Researcher: The target is an NAD(P)H-binding protein, possibly a single domain of it: MIVVTGASGKLGHHVINELLKKVPAGQIVAAVRSPEKTADLAALGVQVRQADYTKPETLASAFSGAEKVLLISSNELGQRESNIRQ

The starting nanobody, numbered sequentially like the target, is: QVQLVESGGGLVQAGGSLRLSCAASGSISNIFYMGWYRQAPGKERELVAAIDKDGTILYADSVKGRFTISRDNAKNTVYLQMNSLKPEDTAVYYCNFFGTPRGRSPSDAQNYWGKGTPVTVSS

The two are predicted to dock like this:
């Protein structure tokens, strides 16, 4: 099973579509902050799990059963307005 | 048996600065995220700052512009520079690493928490 973090952005969607050419959808997990906003990923047949830094227990749950993790640093980690530049 | 050890907390006057450090001891092989959380009495624990493996940083709105997270990956250490401290920053500060114990797969990734370091900002 492959877990893709930061999966809700354009890069994440591209990575998931490329994986689907090689791997069954049931072996792919899209880890996103707001699963309710990613019906398009669920429609591809991949699993969608929450991964939210404000709720660190969700990170461990998102990685459950993972053999590989693709870490996509995305605007999801920097969604809040702050001094960091995304 | 991974242990996180915080240091640098204490009592400081409003407008002052503190630098927190947290080092991991023990066998952790892959660190996906490092961060700082805080909890004031009677409040829920809240995220202060986090940094992922690729160096992407997130701050809570209440601390942006005043706090800076940094790290030293060679030492498995995360830092929090806290400037322009306010009485509402008074809390116990906990460091958090999310990573995999040595010899384990990503499915075994877990949160490691420090014991906390108290910070008191007096007016």
């Amino acid at each position: 099973m492959i877990v893709v973090t930061g999966a809700s952005g354009k890069l994440g969607h591209h990575v998931i579509n490329e994986l689907l050419k090689k791997v069954p959808a049931g072996q792919i997990v899209a880890a996103v902050r707001s699963p309710e906003k990613t019906a398009d990923l669920a429609a591809l047949g991949v699993q969608v799990r929450q991964a939210d830094y404000t709720k660190p227990e969700t990170l461990a749950s998102a990685f459950s059963g993972a053999e590989k993790v693709l870490l996509i640093s995305s605007n999801e980690l920097g969604q809040r307005e702050s001094n960091i530049r995304q | 048996q991974v242990q996180l050890v915080e240091s640098g907390g204490g009592l400081v006057q409003a407008g002052g600065s503190l630098r927190l450090s947290c080092a991991a001891s023990g066998s952790i092989s892959n660190i996906f995220y490092m961060g700082w959380y805080r909890q004031a009495p009677g409040k829920e624990r809240e995220l202060v700052a986090a940094i992922d493996k690729d160096g992407t940083i997130l701050y809570a709105d209440s601390v942006k512009g005043r706090f800076t997270i940094s790290r030293d990956n060679a030492k498995n250490t995360v830092y929090l520079q806290m400037n322009s401290l306010k009485p509402e920053d008074t809390a116990v500060y906990y460091c958090n690493f999310f990573g995999t114990p040595r010899g384990r797969s990503p499915s075994d990734a877990q949160n490691y928490w420090g014991k906390g370091t108290p910070v008191t900002v007096s007016s």

Modeller: All the structures and binding effects here come from computational prediction, not laboratory measurement.

Researcher: Does Asp54Asn, in the binder's CDR2, leave binding unchanged?

Modeller: No, predicted binding goes up. Asp54 only grazes target Leu71 and Ser73, whereas asparagine hydrogen-bonds to the Leu71 backbone and to Ser73. Its amide can donate hydrogen bonds, which a charged aspartate cannot, and that probably suits this strand. Binder Asp52 also gains contact with Leu71, and binder Ile57 forms a backbone hydrogen bond with target Gln79. This design becomes the template, the basis for further mutations.

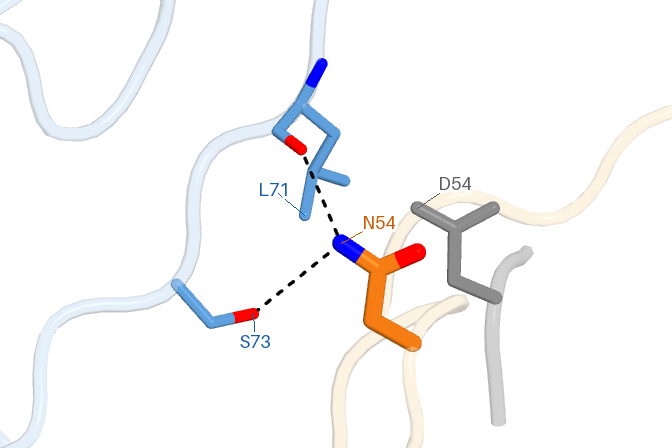
Asp54Asn beside target Leu71 and Ser73, with the old side chain gray, the new one orange and target residues blue. Each close-up shows one of several predicted models, with close polar atoms joined by dashes; the text goes by what most predictions agree on, which may be fewer bonds.

Researcher: Can Asp52Trp, also in CDR2, be regarded as beneficial for engaging the target?

Modeller: No, it is predicted to be severely detrimental. Asp52 rests against target Leu71 and hydrogen-bonds to Ser73. With tryptophan, no reliable binding arrangement emerges, perhaps because a bulky ring cannot replace a short polar group here.

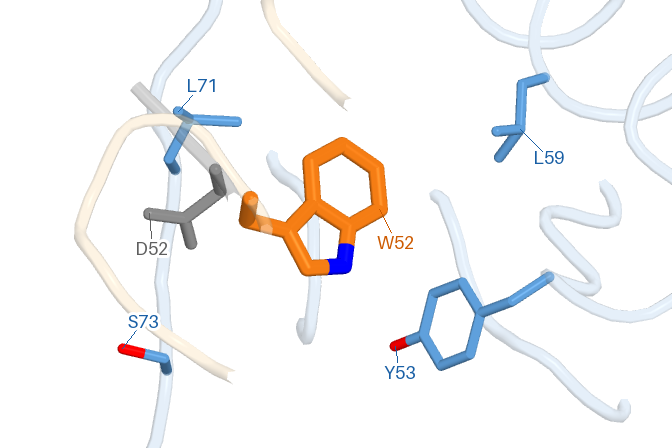
Asp52Trp with target Tyr53, Leu59, Leu71 and Ser73.

Researcher: I'm worried Ser107Ile in CDR3 might wreck binding. Should I be?

Modeller: Yes, binding is predicted to worsen sharply. Ser107 lies against the target loop at Gly65 and Ala66, sharing a backbone hydrogen bond with Ala66. The isoleucine variant cannot be placed with confidence. A branched side chain may obstruct such a close approach of backbones.

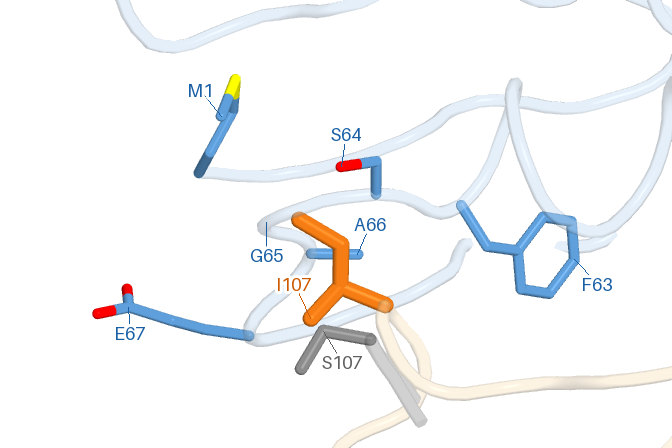
Ser107Ile laid onto the template's pose, near target Gly65 and Ala66.

Researcher: Will Phe98Ile, in CDR3, let the binder engage the target more strongly?

Modeller: No, far less strongly in the prediction. Phe98 covers a hydrophobic patch formed by target Leu59, Ala60 and Phe63, and isoleucine yields no dependable complex. Hydrophobicity alone seems insufficient without the ring's breadth.

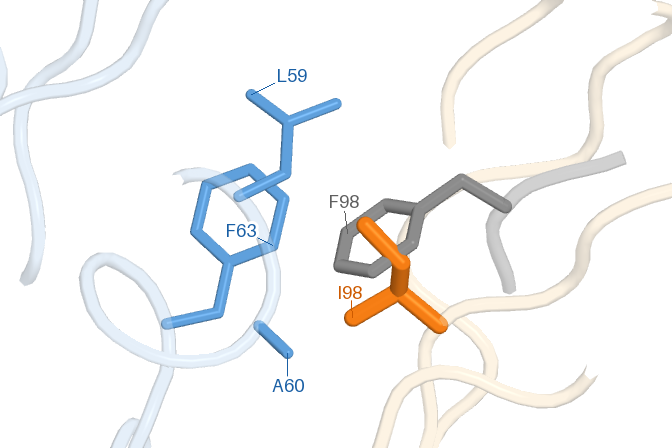
Phe98Ile facing target Leu59, Ala60 and Phe63.

Researcher: Does Phe32Met in CDR1 leave binding unchanged?

Modeller: No, modelled binding goes down. Phe32 nestles against target Phe63, Val69 and Leu71, and methionine loses Val69. Binder Ala109 picks up Phe63, but the bond from binder Ile57 to target Gln79 disappears. A rigid ring probably fills this nonpolar surface better than a flexible chain.

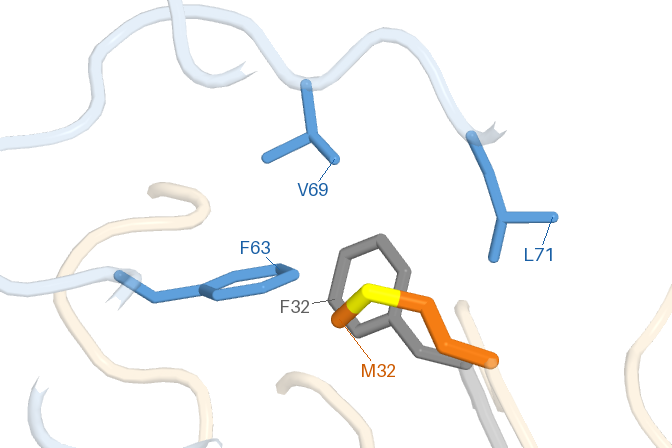
Phe32Met with target Phe63, Val69 and Leu71.

Researcher: Is Tyr33Met, next door in CDR1, beneficial?

Modeller: Yes, it is predicted to help. Tyr33 hydrogen-bonds to target Tyr53 and touches Tyr53, Leu59 and Leu71, while methionine keeps only the packing against Tyr53. Binder Asn54 gains contact with Leu71, and binder Asp52 loses its bond to Ser73. The contacts don't readily explain the improvement, though a slimmer side chain may let its neighbours settle. Met33 joins the template.

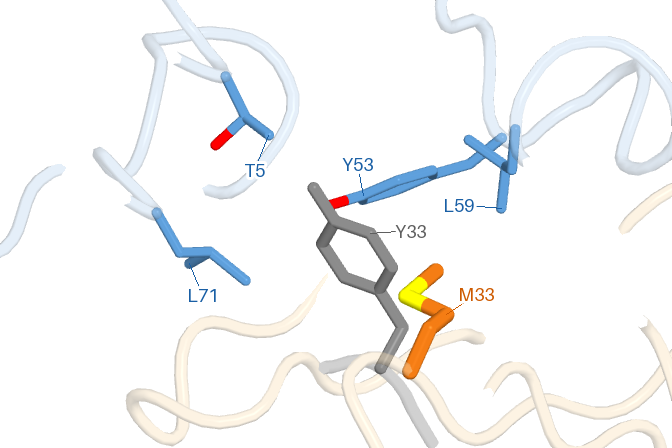
Tyr33Met among target Thr5, Tyr53, Leu59 and Leu71.

Researcher: With Met33 in place, should I worry about Phe98Ile?

Modeller: Yes, predicted binding again falls steeply. Isoleucine reaches target Leu59 and Phe63 but misses Ala60, and the binder shifts. Binder Ala109 meets Phe63, but binder Asn54 loses its hold on Leu71 and binder Thr56 its hydrogen bond to Ser73. The ring at 98 apparently helps position CDR2 as well.

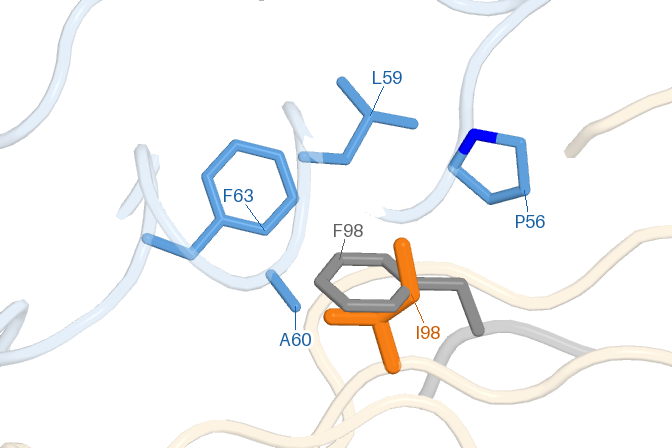
Phe98Ile with target Pro56, Leu59, Ala60 and Phe63.

Researcher: Will Pro106Gln in CDR3 strengthen engagement?

Modeller: No, engagement is expected to weaken. Pro106 sits against target Glu67 and Val69. Glutamine trades Glu67 for Lys68 and hydrogen-bonds to the Val69 backbone, while binder Asp52 regains its bond to Ser73. Those gains don't account for the decline; proline's stiffening of the loop may matter more.

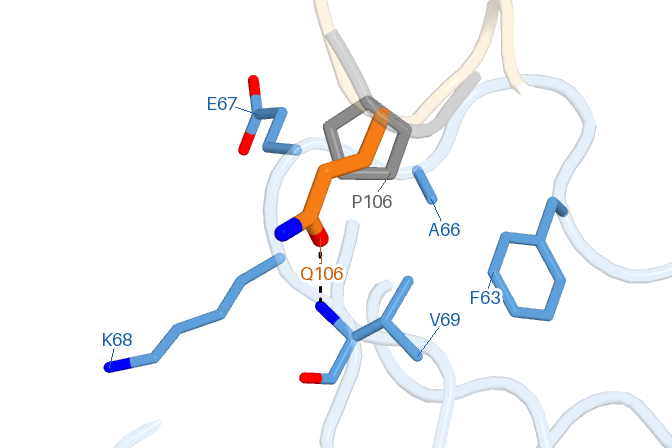
Pro106Gln beside target Glu67, Lys68 and Val69.

Researcher: Does Thr56Ile in CDR2 leave binding unchanged?

Modeller: No, computed binding drops heavily. Thr56 hydrogen-bonds to target Ser73 and leans on Leu77. Isoleucine gives no credible binding arrangement, plausibly because it both removes the hydroxyl and adds bulk.

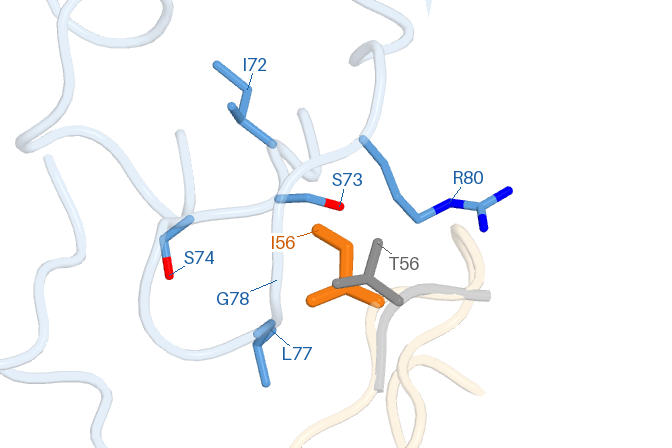
Thr56Ile laid onto the template's pose, near target Ser73 and Leu77.

Researcher: Can Asn54Trp be regarded as beneficial?

Modeller: No, it is detrimental in the prediction. Tryptophan spreads over target Leu71, Ser73 and Ser82 but gives up asparagine's hydrogen bond to the Leu71 backbone. Binder Asp52 gains a bond to target Tyr53, and binder Lys53 touches Leu71. The well-placed amide seems worth more than this broader contact.

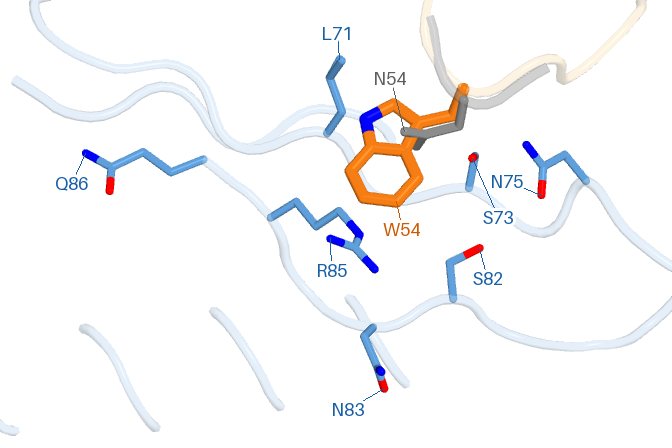
Asn54Trp with target Leu71, Ser73 and Ser82.

Researcher: I'm worried Leu58Ile in CDR2 might wreck binding. Should I be?

Modeller: No, it seems to leave predicted binding about where it is. Leu58 touches target Tyr53 and Leu77. Isoleucine keeps only Tyr53, while binder Arg71 meets target Glu81. The exact shape here appears to matter little, and the template keeps leucine.

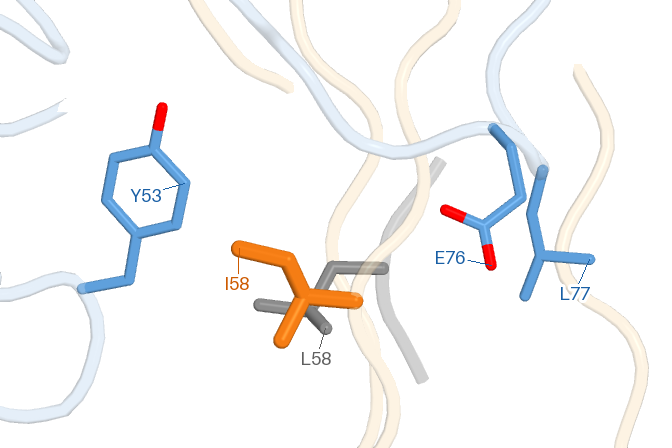
Leu58Ile near target Tyr53, Glu76 and Leu77.

Researcher: Will Phe98Val let the binder engage more strongly?

Modeller: No, much less strongly by prediction, with no trustworthy placement on the target. Valine is even smaller than isoleucine, so it presumably cannot span target Leu59, Ala60 and Phe63 as phenylalanine does.

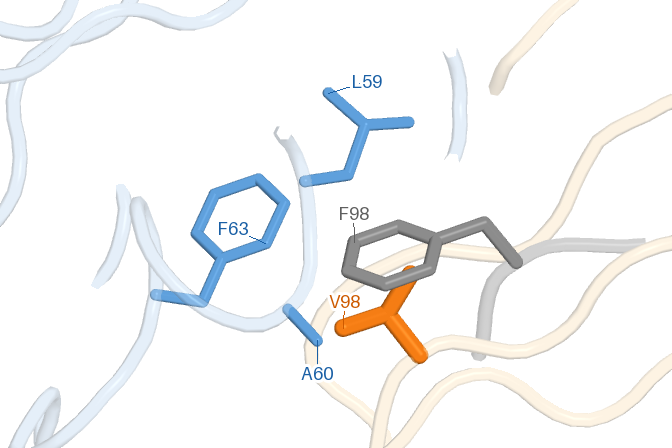
Phe98Val facing target Leu59, Ala60 and Phe63.

Researcher: Does Ser107Gly leave binding unchanged?

Modeller: No, modelled binding goes up. Glycine sheds serine's packing against target Gly65 and Ala66 but preserves the backbone hydrogen bond with Ala66, and binder Asp52 recovers its bond to Ser73. Together with the isoleucine result, this suggests the target loop favors a close backbone with little side chain in the way. Gly107 enters the template.

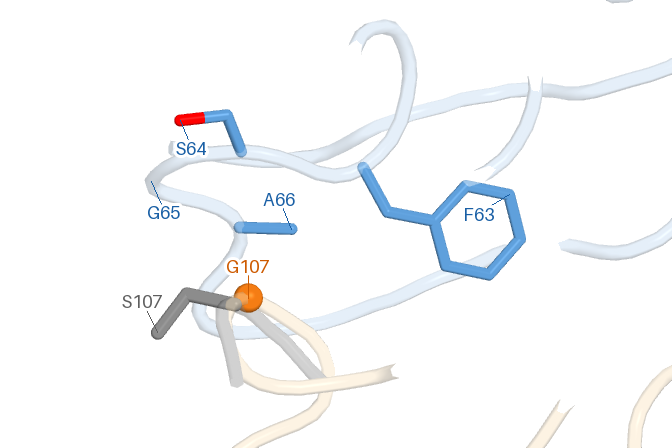
Ser107Gly beside target Phe63, Ser64, Gly65 and Ala66.

Researcher: Can Thr56Val be counted as beneficial?

Modeller: No, it is expected to hurt. Threonine touches and hydrogen-bonds to target Ser73, whereas valine rests on Leu77 instead. The two are nearly the same size, which points to the hydroxyl as the useful feature. Isoleucine's extra bulk may explain its steeper fall on an earlier template.

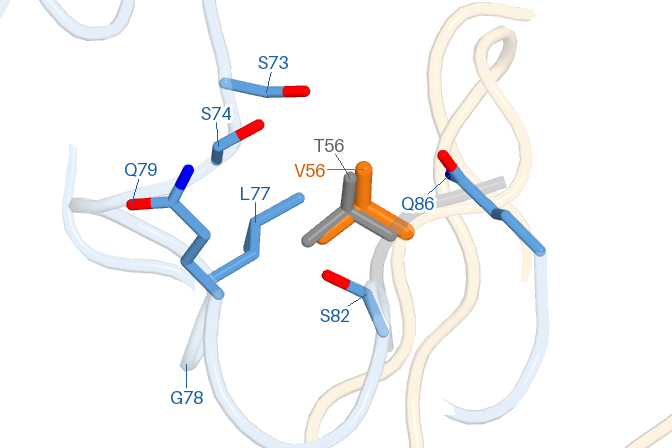
Thr56Val with target Ser73 and Leu77.

Researcher: Should I worry about Met33Tyr, which restores the starting residue?

Modeller: Yes, binding is predicted to worsen. Tyrosine adds target Leu59 and Leu71 to methionine's contact with Tyr53. The contacts again leave the result unexplained, but the preference for methionine holds in both directions.

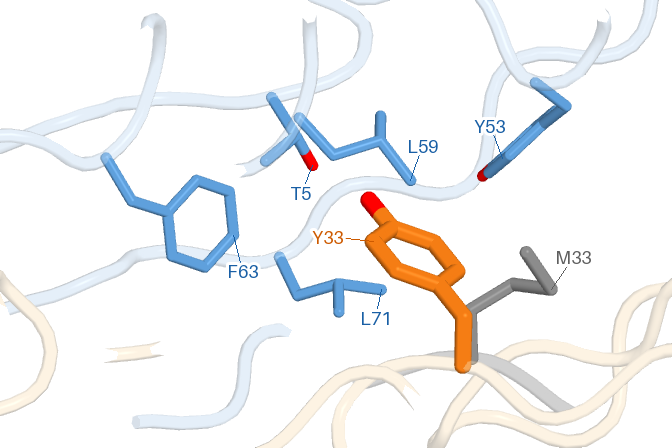
Met33Tyr among target Tyr53, Leu59, Phe63 and Leu71.

Researcher: Will Leu58Lys let the binder engage more strongly?

Modeller: No, about as strongly in the model. Leucine lies against target Tyr53 and Leu77 and shares a backbone hydrogen bond with Leu77, while lysine merely brushes Gln79. That this costs so little suggests position 58 carries little of the interface. Leucine stays.

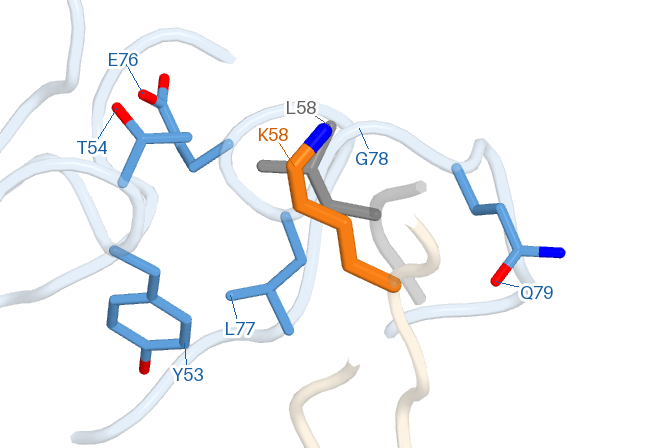
Leu58Lys near target Tyr53, Leu77 and Gln79.

Researcher: Does Asp52Leu leave binding unchanged?

Modeller: No, predicted binding goes down drastically. Aspartate's contact with target Leu71 and hydrogen bond to Ser73 give way to a complex too uncertain to interpret. Leucine is much closer to aspartate in size than tryptophan is, so lost polarity may matter in both cases. The Ser73 bond is probably not the whole reason, since Tyr33Met improves the design while losing it.

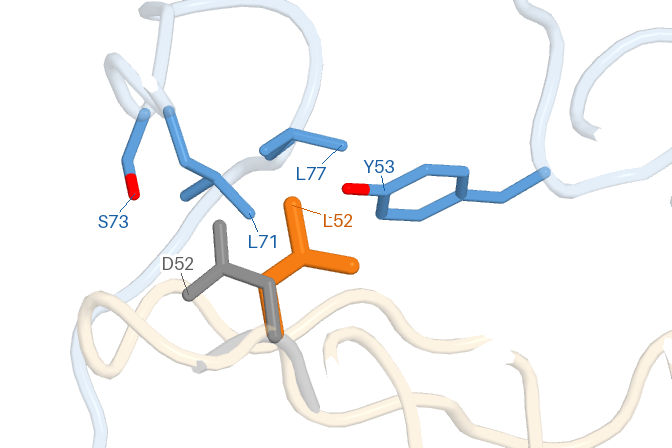
Asp52Leu laid onto the template's pose, near target Tyr53, Leu71, Ser73 and Leu77.

Researcher: Which design is best overall?

Modeller: The one carrying Tyr33Met, Asp54Asn and Ser107Gly. It is predicted to bind far better than the start, with moderate confidence in its interface. Its sequence is: QVQLVESGGGLVQAGGSLRLSCAASGSISNIFMMGWYRQAPGKERELVAAIDKNGTILYADSVKGRFTISRDNAKNTVYLQMNSLKPEDTAVYYCNFFGTPRGRSPGDAQNYWGKGTPVTVSS

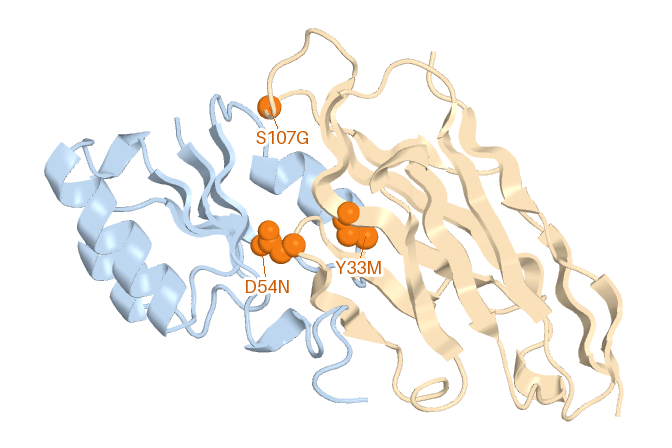
The whole final complex, with the target pale blue, the binder pale orange and side chains that differ from the start as orange spheres.

Researcher: What does this target want from a binder?

Modeller: The predictions favor aromatic rings on its hydrophobic surface: binder Phe98 over target Leu59, Ala60 and Phe63, and binder Phe32 against Phe63, Val69 and Leu71. Around target Leu71 and Ser73, they favor compact polar side chains, namely binder Asp52, Asn54 and Thr56. In CDR3, they prefer proline at 106 and glycine at 107, whose backbone pairs with target Ala66. Methionine outperforms tyrosine at binder position 33, and position 58 is tolerant. Binder framework residues Tyr37, Leu47 and Trp113, with CDR3 Asn111, meet the target between Tyr53 and Pro56, though their importance is untested.

The changes to avoid, by these predictions, are smaller aliphatic residues at 98, bulk at 107, and hydrophobic replacements at 52, 54 or 56, even when they appear to add contact.